The target was Transcriptional Coactivator p15 (PC4) from Rhodobacterales.

Target sequence: MALITQIPKNSREEYRVTRDEFQGHDLINIRVYFASEDGEMRPDGQGASFRVSLLPDFMDALSKAEAA

Starting antibody Fv, numbered sequentially along each chain: VH: QVQLKESGPGLVAPSQSLSITCTVSGFSLTDYGVNWIRQPPGKGLEWLGMIWDDGDAYYNSALKSRLSITKDNSKSQVFLKMNSLQTDDTARYYCARDSDEIGNPGAFAYWGQGTLVTVSA VL: DIQMTQTTSSLSASLGDRVTISCRASHDIDYKLNWYQQKPDGTLKLLIYYASLLASGVPSRFSGSGSGTDYSLTISNLEQEDVATYFCQQFGSDILTFGGGTKLEIK

Co-folded model of the target and the binder:
């Protein structure tokens, strides 16, 4: 698993984009992490996991949302 | 209403092959993976393997040489075959839908009731 | 393979209690851990996924926590229907493994 980037959401939360191979499938994960009291970043709320082969469709959908 | 149901032989002699069918409804096998898990009487759960929506199968390495998982998407059926059965293969065999709801491909959200397979001379 | 250990094989508690069930992985699994309930009739149900996220239809008195190699399931306000065996399961590697289970009884 590789952390690709983190995008700040607010002072205590970030979106994490990771890329992982799981059972021979190449996946992109996007999930919110928050800073807990002990300084550890923990997953918070629901995320999305999709195959890298769907990435063009996700990029297209986000482009359409930006133009709206 | 997602449902999975296992159908197997009940009793099998040692050294023979096991064939179990998982029949699913309420979802398409082209959209979700299906896992096989077994539980020996009075014991814990052992994951056997799974078949992905694209037909790619992945197996528990301890059992890989004896297992085959296949499916027929049009019949909504997943098949488990295990060769060279021994008495310690006696267990309840379950199929379960992979939960690939956003964020977690490795969770088993829906389970069949399981079918007992006894391996006895 | 990643081994999952549930040190407590059974525990007994009273209605209304708060109980915690522990699960330890042999390797860091980075929150890739699920919890299941197996009722006495053998019926299995997903409770918690990704260490702390509540599965659909599961009462909020169930919660999960932990990180790294150490995880736990907490049941608050224990009810009679919670009599079951609880299993953790990791997906931090390609070979999925379960803990040995913790049987919960009500006294």
């Amino acid at each position: 698993m590789a952390l690709i980037t983190q995008i700040p959401k607010n002072s205590r939360e970030e979106y994490r984009v990771t890329r992982d191979e799981f059972q021979g499938h190449d996946l992109i994960n996007i999930r919110v992490y928050f800073a807990s009291e002990d300084g550890e970043m923990r997953p918070d709320g629901q995320g999305a996991s999709f195959r890298v082969s769907l990435l063009p469709d996700f990029m297209d959908a986000l482009s359409k949302a930006e133009a709206a | 209403q997602v449902q999975l149901k296992e159908s197997g032989p009940g009793l099998v002699a040692p050294s023979q092959s096991l064939s179990i069918t998982c029949t699913v409804s309420g979802f398409s096998l082209t959209d979700y993976g299906v896992n096989w898990i077994r539980q020996p009487p009075g014991k814990g759960l052992e994951w056997l393997g799974m078949i992905w929506d694209d037909g790619d199968a992945y197996y528990n390495s301890a059992l890989k040489s004896r297992l085959s998982i296949t499916k027929d998407n049009s019949k909504s059926q997943v098949f488990l075959k295990m060769n060279s059965l021994q008495t310690d293969d006696t267990a309840r065999y379950y199929c379960a839908r992979d939960s690939d709801e956003i964020g977690n491909p490795g969770a088993f959200a829906y389970w069949g009731q399981g079918t007992l397979v006894t391996v006895s001379a | 393979d990643i081994q999952m250990t549930q040190t407590t094989s059974s525990l007994s508690a009273s209605l209304g209690d708060r109980v915690t069930i522990s699960c330890r992985a042999s390797h860091d699994i980075d929150y890739k851990l699920n919890w299941y309930q197996q009722k006495p009739d053998g019926t299995l149900k997903l409770l918690i996924y990704y260490a702390s996220l509540l599965a659909s239809g599961v009462p909020s008195r169930f919660s999960g926590s932990g990180s790294g190699t150490d995880y736990s399931l907490t049941i608050s306000n224990l009810e009679q229907e919670d009599v079951a065996t609880y299993f953790c399961q990791q997906f931090g590697s390609d070979i999925l493994t379960f803990g040995g289970g913790t049987k919960l009884e009500i006294k």

All structures and effects below came from computational prediction, and none was confirmed by experiment.

In round 1, VH P105F + VL S93T, taken as a pair, appeared binding-neutral in the prediction. VH Pro105 in CDR-H3 had rested against target Phe22, and the larger phenylalanine also reached target Leu27 and Ser49. VL position 93 in CDR-L3 only grazed target Phe22 as either serine or threonine. The wider contact brought no evident benefit, and the parent sequence was kept.

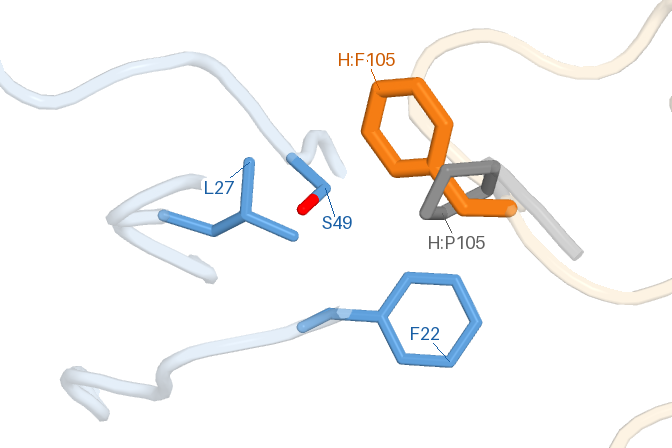
VH P105F is shown beside target Phe22, Leu27 and Ser49, with the old side chain gray, the new one orange and target residues blue. Each close-up shows one of several predicted models, with close polar atoms joined by dashes; the text goes by what most predictions agree on, which may be fewer bonds.

Round 2 flagged VH Y58N + VL D94N for a predicted affinity loss. VH position 58 in CDR-H2 still lay against target Gln23, and VL position 94 in CDR-L3 kept its hydrogen bonds to that loop residue. The contacts did not explain the drop, although asparagine offers much less packing surface than a tyrosine ring. Neither substitution was retained.

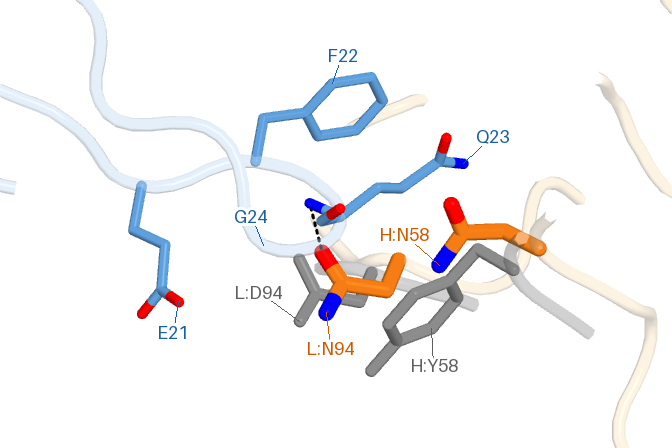
VL D94N and VH Y58N are shown with target Glu21, Phe22, Gln23 and Gly24.

In round 3, the VH D53E + VH D56S variant was predicted to bind about as well as the parent sequence. In CDR-H2, the longer VH Glu53 preserved the salt bridge to target Arg51 and also lay against it, while VH Ser56 gave up most of the aspartate's contact with target His25. VH Pro105 gained contact with target Ser49. The parent sequence stood.

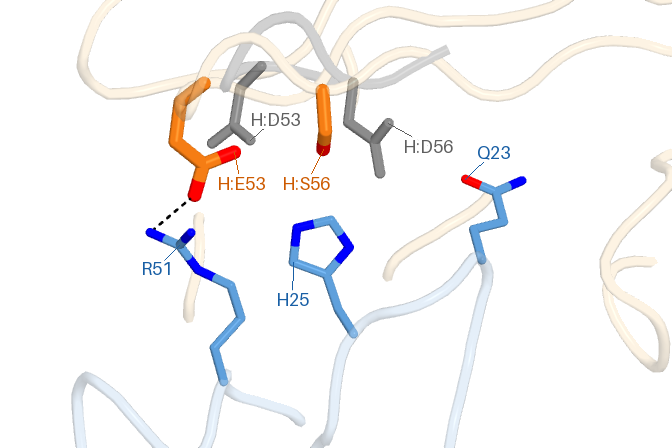
VH D53E and VH D56S are shown with target Gln23, His25 and Arg51.

Round 4 brought VH Y58D + VL D30N, which together appeared to disfavor binding in the model. VH Asp58 still met target Gln23, and VL position 30 in CDR-L1 only brushed target Met1 before and after. Loss of the aromatic ring was again a plausible cause, but the pairing left that unproven. Both were dropped.

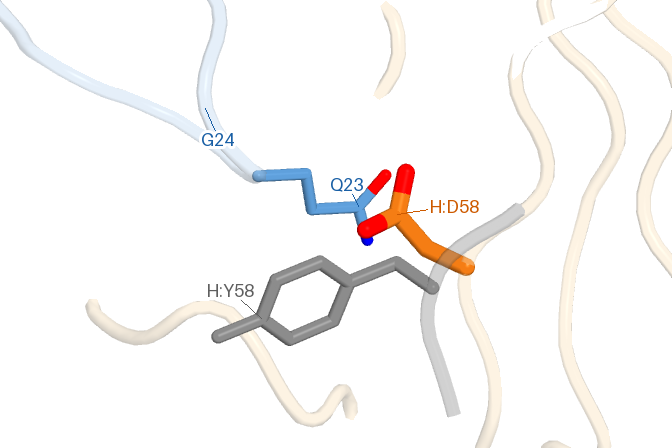
VH Y58D is shown beside target Gln23 and Gly24.

Round 5 marked VH I102V + VL K32N as probably neutral for computed affinity. VH Ile102 in CDR-H3 had covered target Gly47 and Ala48, whereas the shorter valine made a backbone hydrogen bond to target Arg31. In CDR-L1, VL Asn32 lost the lysine's salt bridge to target Asp20 and found no lasting partner. That bridge seemed dispensable or compensated, and the parent sequence was unchanged.

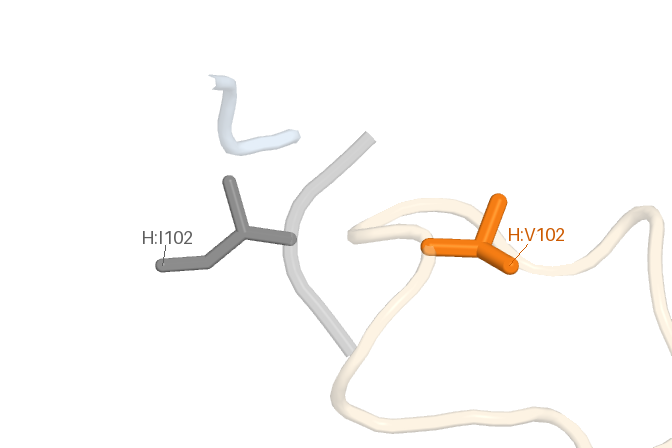
VH I102V is shown with the old binder laid onto the new pose and no target residue near enough to draw.

In round 6, the VH D53E + VL Y31M variant was a better predicted binder than the parent sequence. VH Glu53 held the salt bridge to target Arg51. In CDR-L1, VL Tyr31 had lain on target Arg42 and Pro43, while the flexible methionine lay along Glu40 and Arg42. New hydrogen bonds joined the VL Gly66 backbone to target Arg42 and VL Ser67 to target Glu40, and VH Trp52 moved its hydrogen bond to the backbone of target Gln23. This resettling may have helped, though neither substitution was isolated. Both entered the parent sequence.

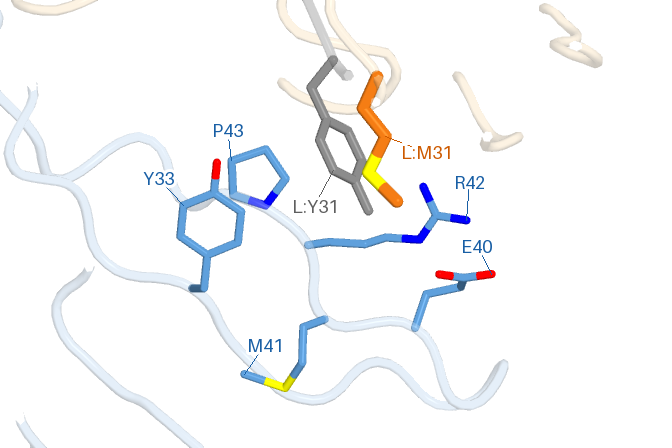
VL Y31M is shown with target Tyr33, Glu40, Met41, Arg42 and Pro43.

Taken together, VL M31Y + VL L53N appeared binding-neutral in the prediction for round 7. The restored tyrosine returned to target Arg42 and Pro43, and the VL Gly66 and Ser67 hydrogen bonds vanished, as did the VL Lys32 salt bridge. In CDR-L2, VL Leu53 had spanned target Pro43 to Gly45; asparagine touched Gly45 and hydrogen-bonded to its backbone. VH Trp52 and Glu53 gained packing against target Arg51. Gains may have offset losses, leaving the methionine's own value uncertain. The parent sequence stayed.

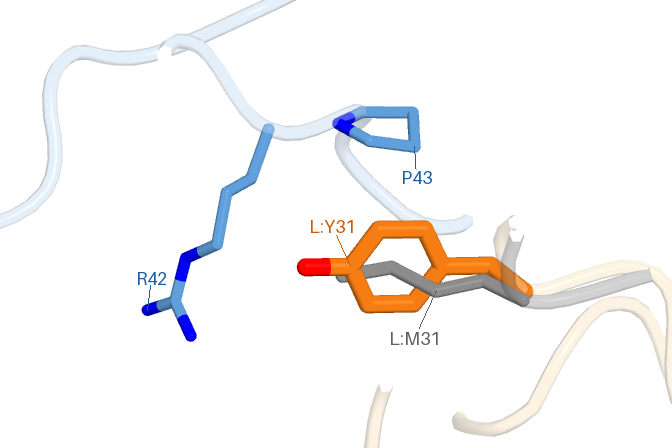
VL M31Y is shown beside target Arg42 and Pro43, with the old binder laid onto the new pose.

Round 8 flagged VH G103E as making little difference to predicted affinity. The CDR-H3 glycine's backbone hydrogen bond to target Arg31 gave way to glutamate contact with target Gly47, and VH Trp52 gained a hydrogen bond to target His25. The acid formed no salt bridge with the nearby arginine, and it was not adopted.

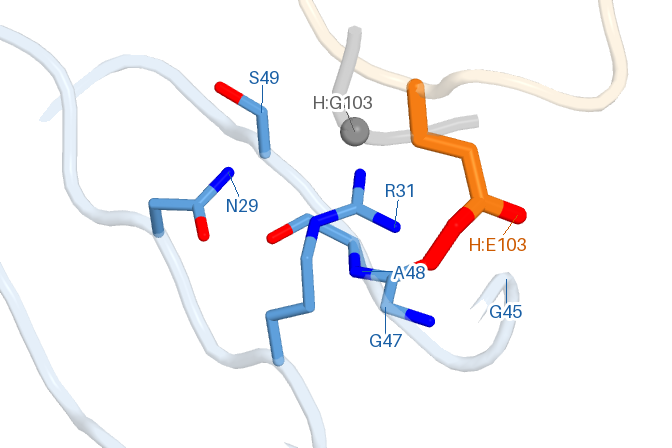
VH G103E is shown with target Asn29, Arg31, Gly45, Gly47, Ala48 and Ser49.

In round 9, the VH Y58E + VH I102N variant was a worse modelled binder than the parent sequence. VH Tyr58 had covered target Gln23 and Gly24, but glutamate reached only Gln23. VH Asn102 lost the isoleucine's light touch on target Gly47 to Ser49, and the hydrogen bonds from VH Gly103 and VL Ser67 disappeared. Smaller polar side chains probably fitted these surfaces less well, and the pair was discarded.

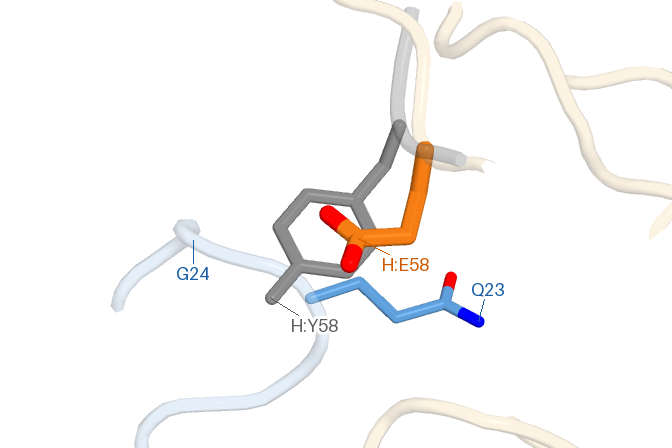
VH Y58E is shown beside target Gln23 and Gly24.

As a pair, VH P105I + VL F91K appeared binding-neutral in the model in round 10. VH Ile105 kept the proline's nonpolar contact with target Phe22, while VL Lys91 in CDR-L3 scarcely reached the ring that phenylalanine had rested on. The VH Gly103 hydrogen bond was lost, and VH Met50 gained contact with target Gln23. Weaker contact from the VL side seemed tolerable here, but neither substitution was kept.

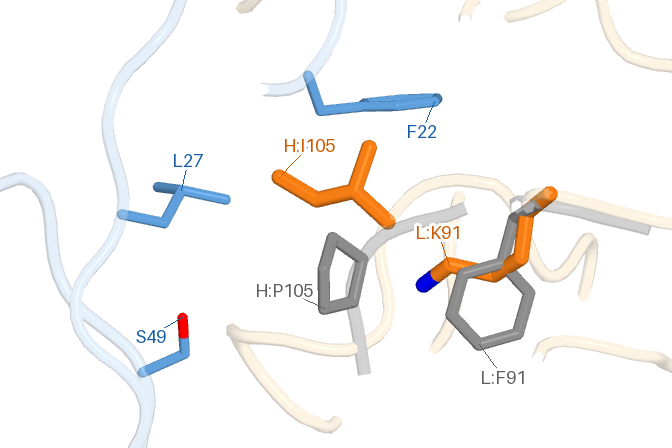
VH P105I and VL F91K are shown with target Phe22, Leu27 and Ser49.

Round 11 flagged VH N104T + VL S93T for a predicted affinity gain. Before and after, VH position 104 in CDR-H3 only skimmed target Arg31, and VL position 93 only skimmed target Phe22, so the contacts offered no explanation. Branched threonines might have steadied the loops, although VL S93T had been part of a neutral pair in round 1. Both joined the parent sequence.

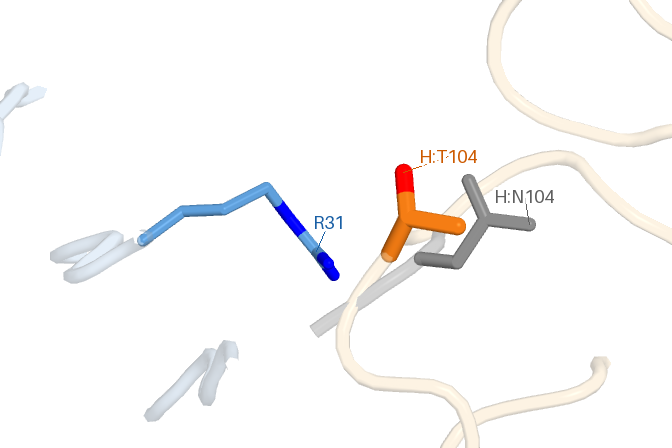
VH N104T is shown beside target Arg31.

In round 12, the VH P105W variant was predicted to bind less well than the parent sequence. Tryptophan kept the contact with target Phe22 and extended to Leu27, but VL Phe91 lost its contact with target Phe22, and VH Trp52 shifted its hydrogen bond off the target Gln23 backbone. Since phenylalanine and isoleucine had been tolerated in pairs, the indole was probably too bulky. Proline stayed.

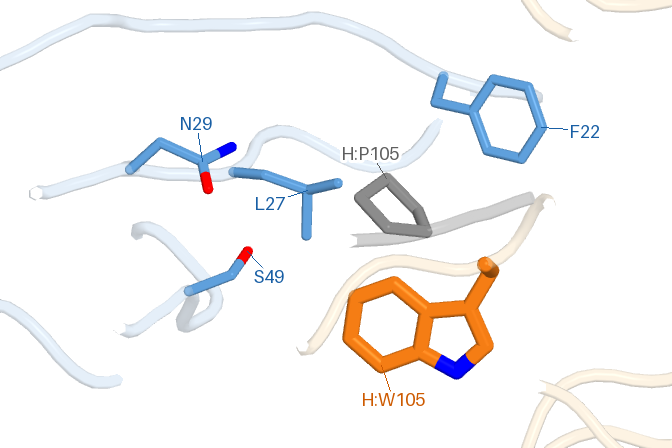
VH P105W is shown with target Phe22, Leu27, Asn29 and Ser49.

Round 13 combined VH Y58D + VL K32F, which appeared to disfavor binding strongly in the prediction. VH Tyr58 had lain over target Gln23 and Gly24, and VL Lys32 against target Met1. The variant could not be placed reliably on the target, so its contacts could not be interpreted. The drop exceeded that of the earlier pair containing VH Y58D, possibly because of the phenylalanine or the altered parent sequence. Both were rejected.

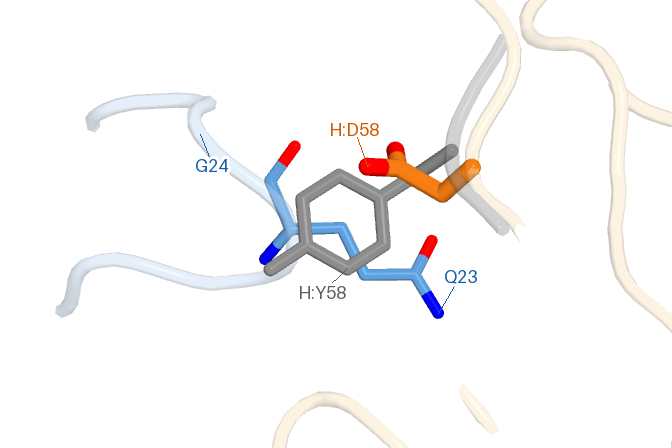
VH Y58D is shown with target Gln23 and Gly24.

Round 14 marked VH D56S as likely neutral for predicted affinity. Serine replaced the aspartate's packing against target His25 with a hydrogen bond, suggesting that this site needed no negative charge. The shifts at VH Trp52 and VL Phe91 seen in round 12 recurred, so they alone probably did not explain that earlier loss. The parent sequence was kept.

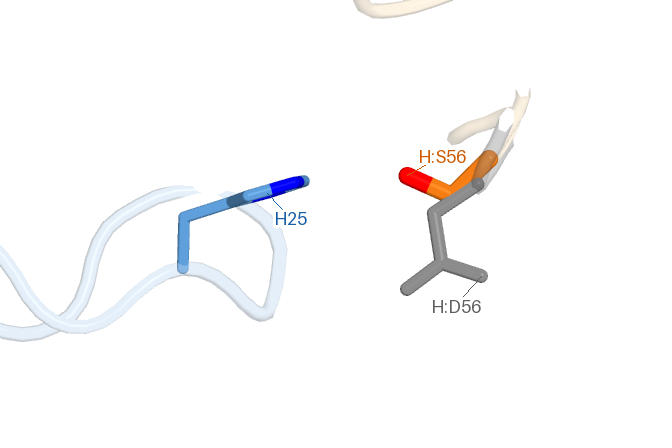
VH D56S is shown beside target His25.

In round 15, the VH Y58R + VH I102K variant was a far worse predicted binder than the parent sequence. VH Arg58 touched target Gln23 and hydrogen-bonded to its backbone, but lost Gly24. VH Lys102 had no stable contact where isoleucine had made a backbone hydrogen bond to target Arg31, and framework VH Trp47 lost contact with target Gln23. Besides removing the ring, the pair brought positive charge toward a surface bearing target Arg31 and Arg51, which may have deepened the loss. Neither was retained.

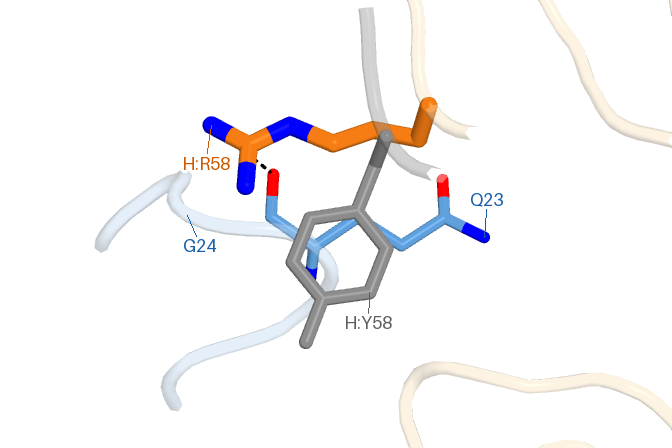
VH Y58R is shown beside target Gln23 and Gly24.

Taken on its own in round 16, VL L53K appeared to favor binding in the model. Leucine had only rested against the target loop from Pro43 to Gly45; lysine kept contact with Gly45 and formed a salt bridge with Asp44. VL Asp28 also gained a salt bridge to target Arg42, while the VL contacts with target Glu40 and the VL Gly66 hydrogen bond were lost. Charge pairing, which neither leucine nor asparagine could supply, was the likely benefit. The substitution was carried forward.

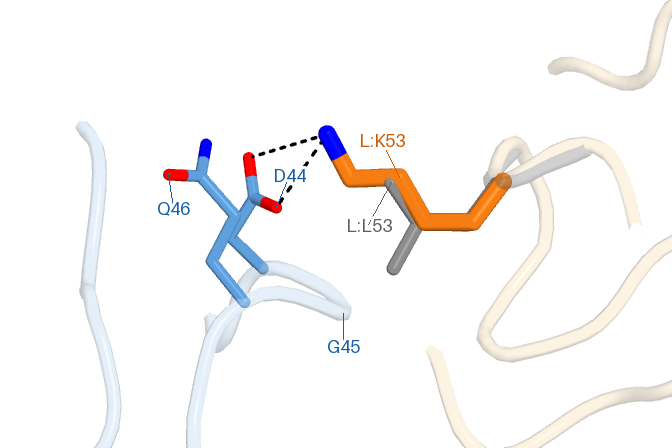
VL L53K is shown with target Asp44, Gly45 and Gln46, with the old binder laid onto the new pose.

The best design carried VH D53E + VH N104T + VL Y31M + VL L53K + VL S93T. It was predicted to bind far better than the start, with moderate confidence in the modelled interface.

Final sequence: VH: QVQLKESGPGLVAPSQSLSITCTVSGFSLTDYGVNWIRQPPGKGLEWLGMIWEDGDAYYNSALKSRLSITKDNSKSQVFLKMNSLQTDDTARYYCARDSDEIGTPGAFAYWGQGTLVTVSA VL: DIQMTQTTSSLSASLGDRVTISCRASHDIDMKLNWYQQKPDGTLKLLIYYASKLASGVPSRFSGSGSGTDYSLTISNLEQEDVATYFCQQFGTDILTFGGGTKLEIK

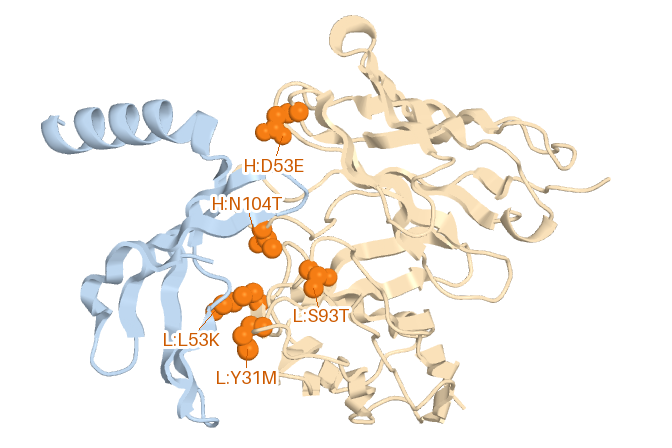
The final complex is shown with the target pale blue, the binder pale orange and the side chains that differ from the start as orange spheres.

Overall, the predictions favored close cover of the target's Phe22 to His25 turn. Aromatic VH Trp52 and Tyr58 supplied it, with VL Asp94 hydrogen-bonding to target Gln23 and nonpolar VH Pro105 and VL Leu96 against target Phe22. They also favored matched charges: acids at VH 53 and 54 for target Arg51, acids at VL 28 and 30 for target Arg42, and lysine at VL 53 for target Asp44, the only gain traced to a single substitution. VL Met31 and Tyr50 covered the surface around target Pro43, and a branched nonpolar residue suited VH 102 near target Ala48. The threonines at VH 104 and VL 93 were favored as a pair, for unclear reasons.

The predictions argued against tryptophan at VH 105 and against replacing VH Tyr58 with a polar or charged residue. Every such replacement fared worse, though each came with a second substitution. Asparagine or lysine at VH 102 and phenylalanine at VL 32 were suspect too, but appeared only alongside loss of that tyrosine.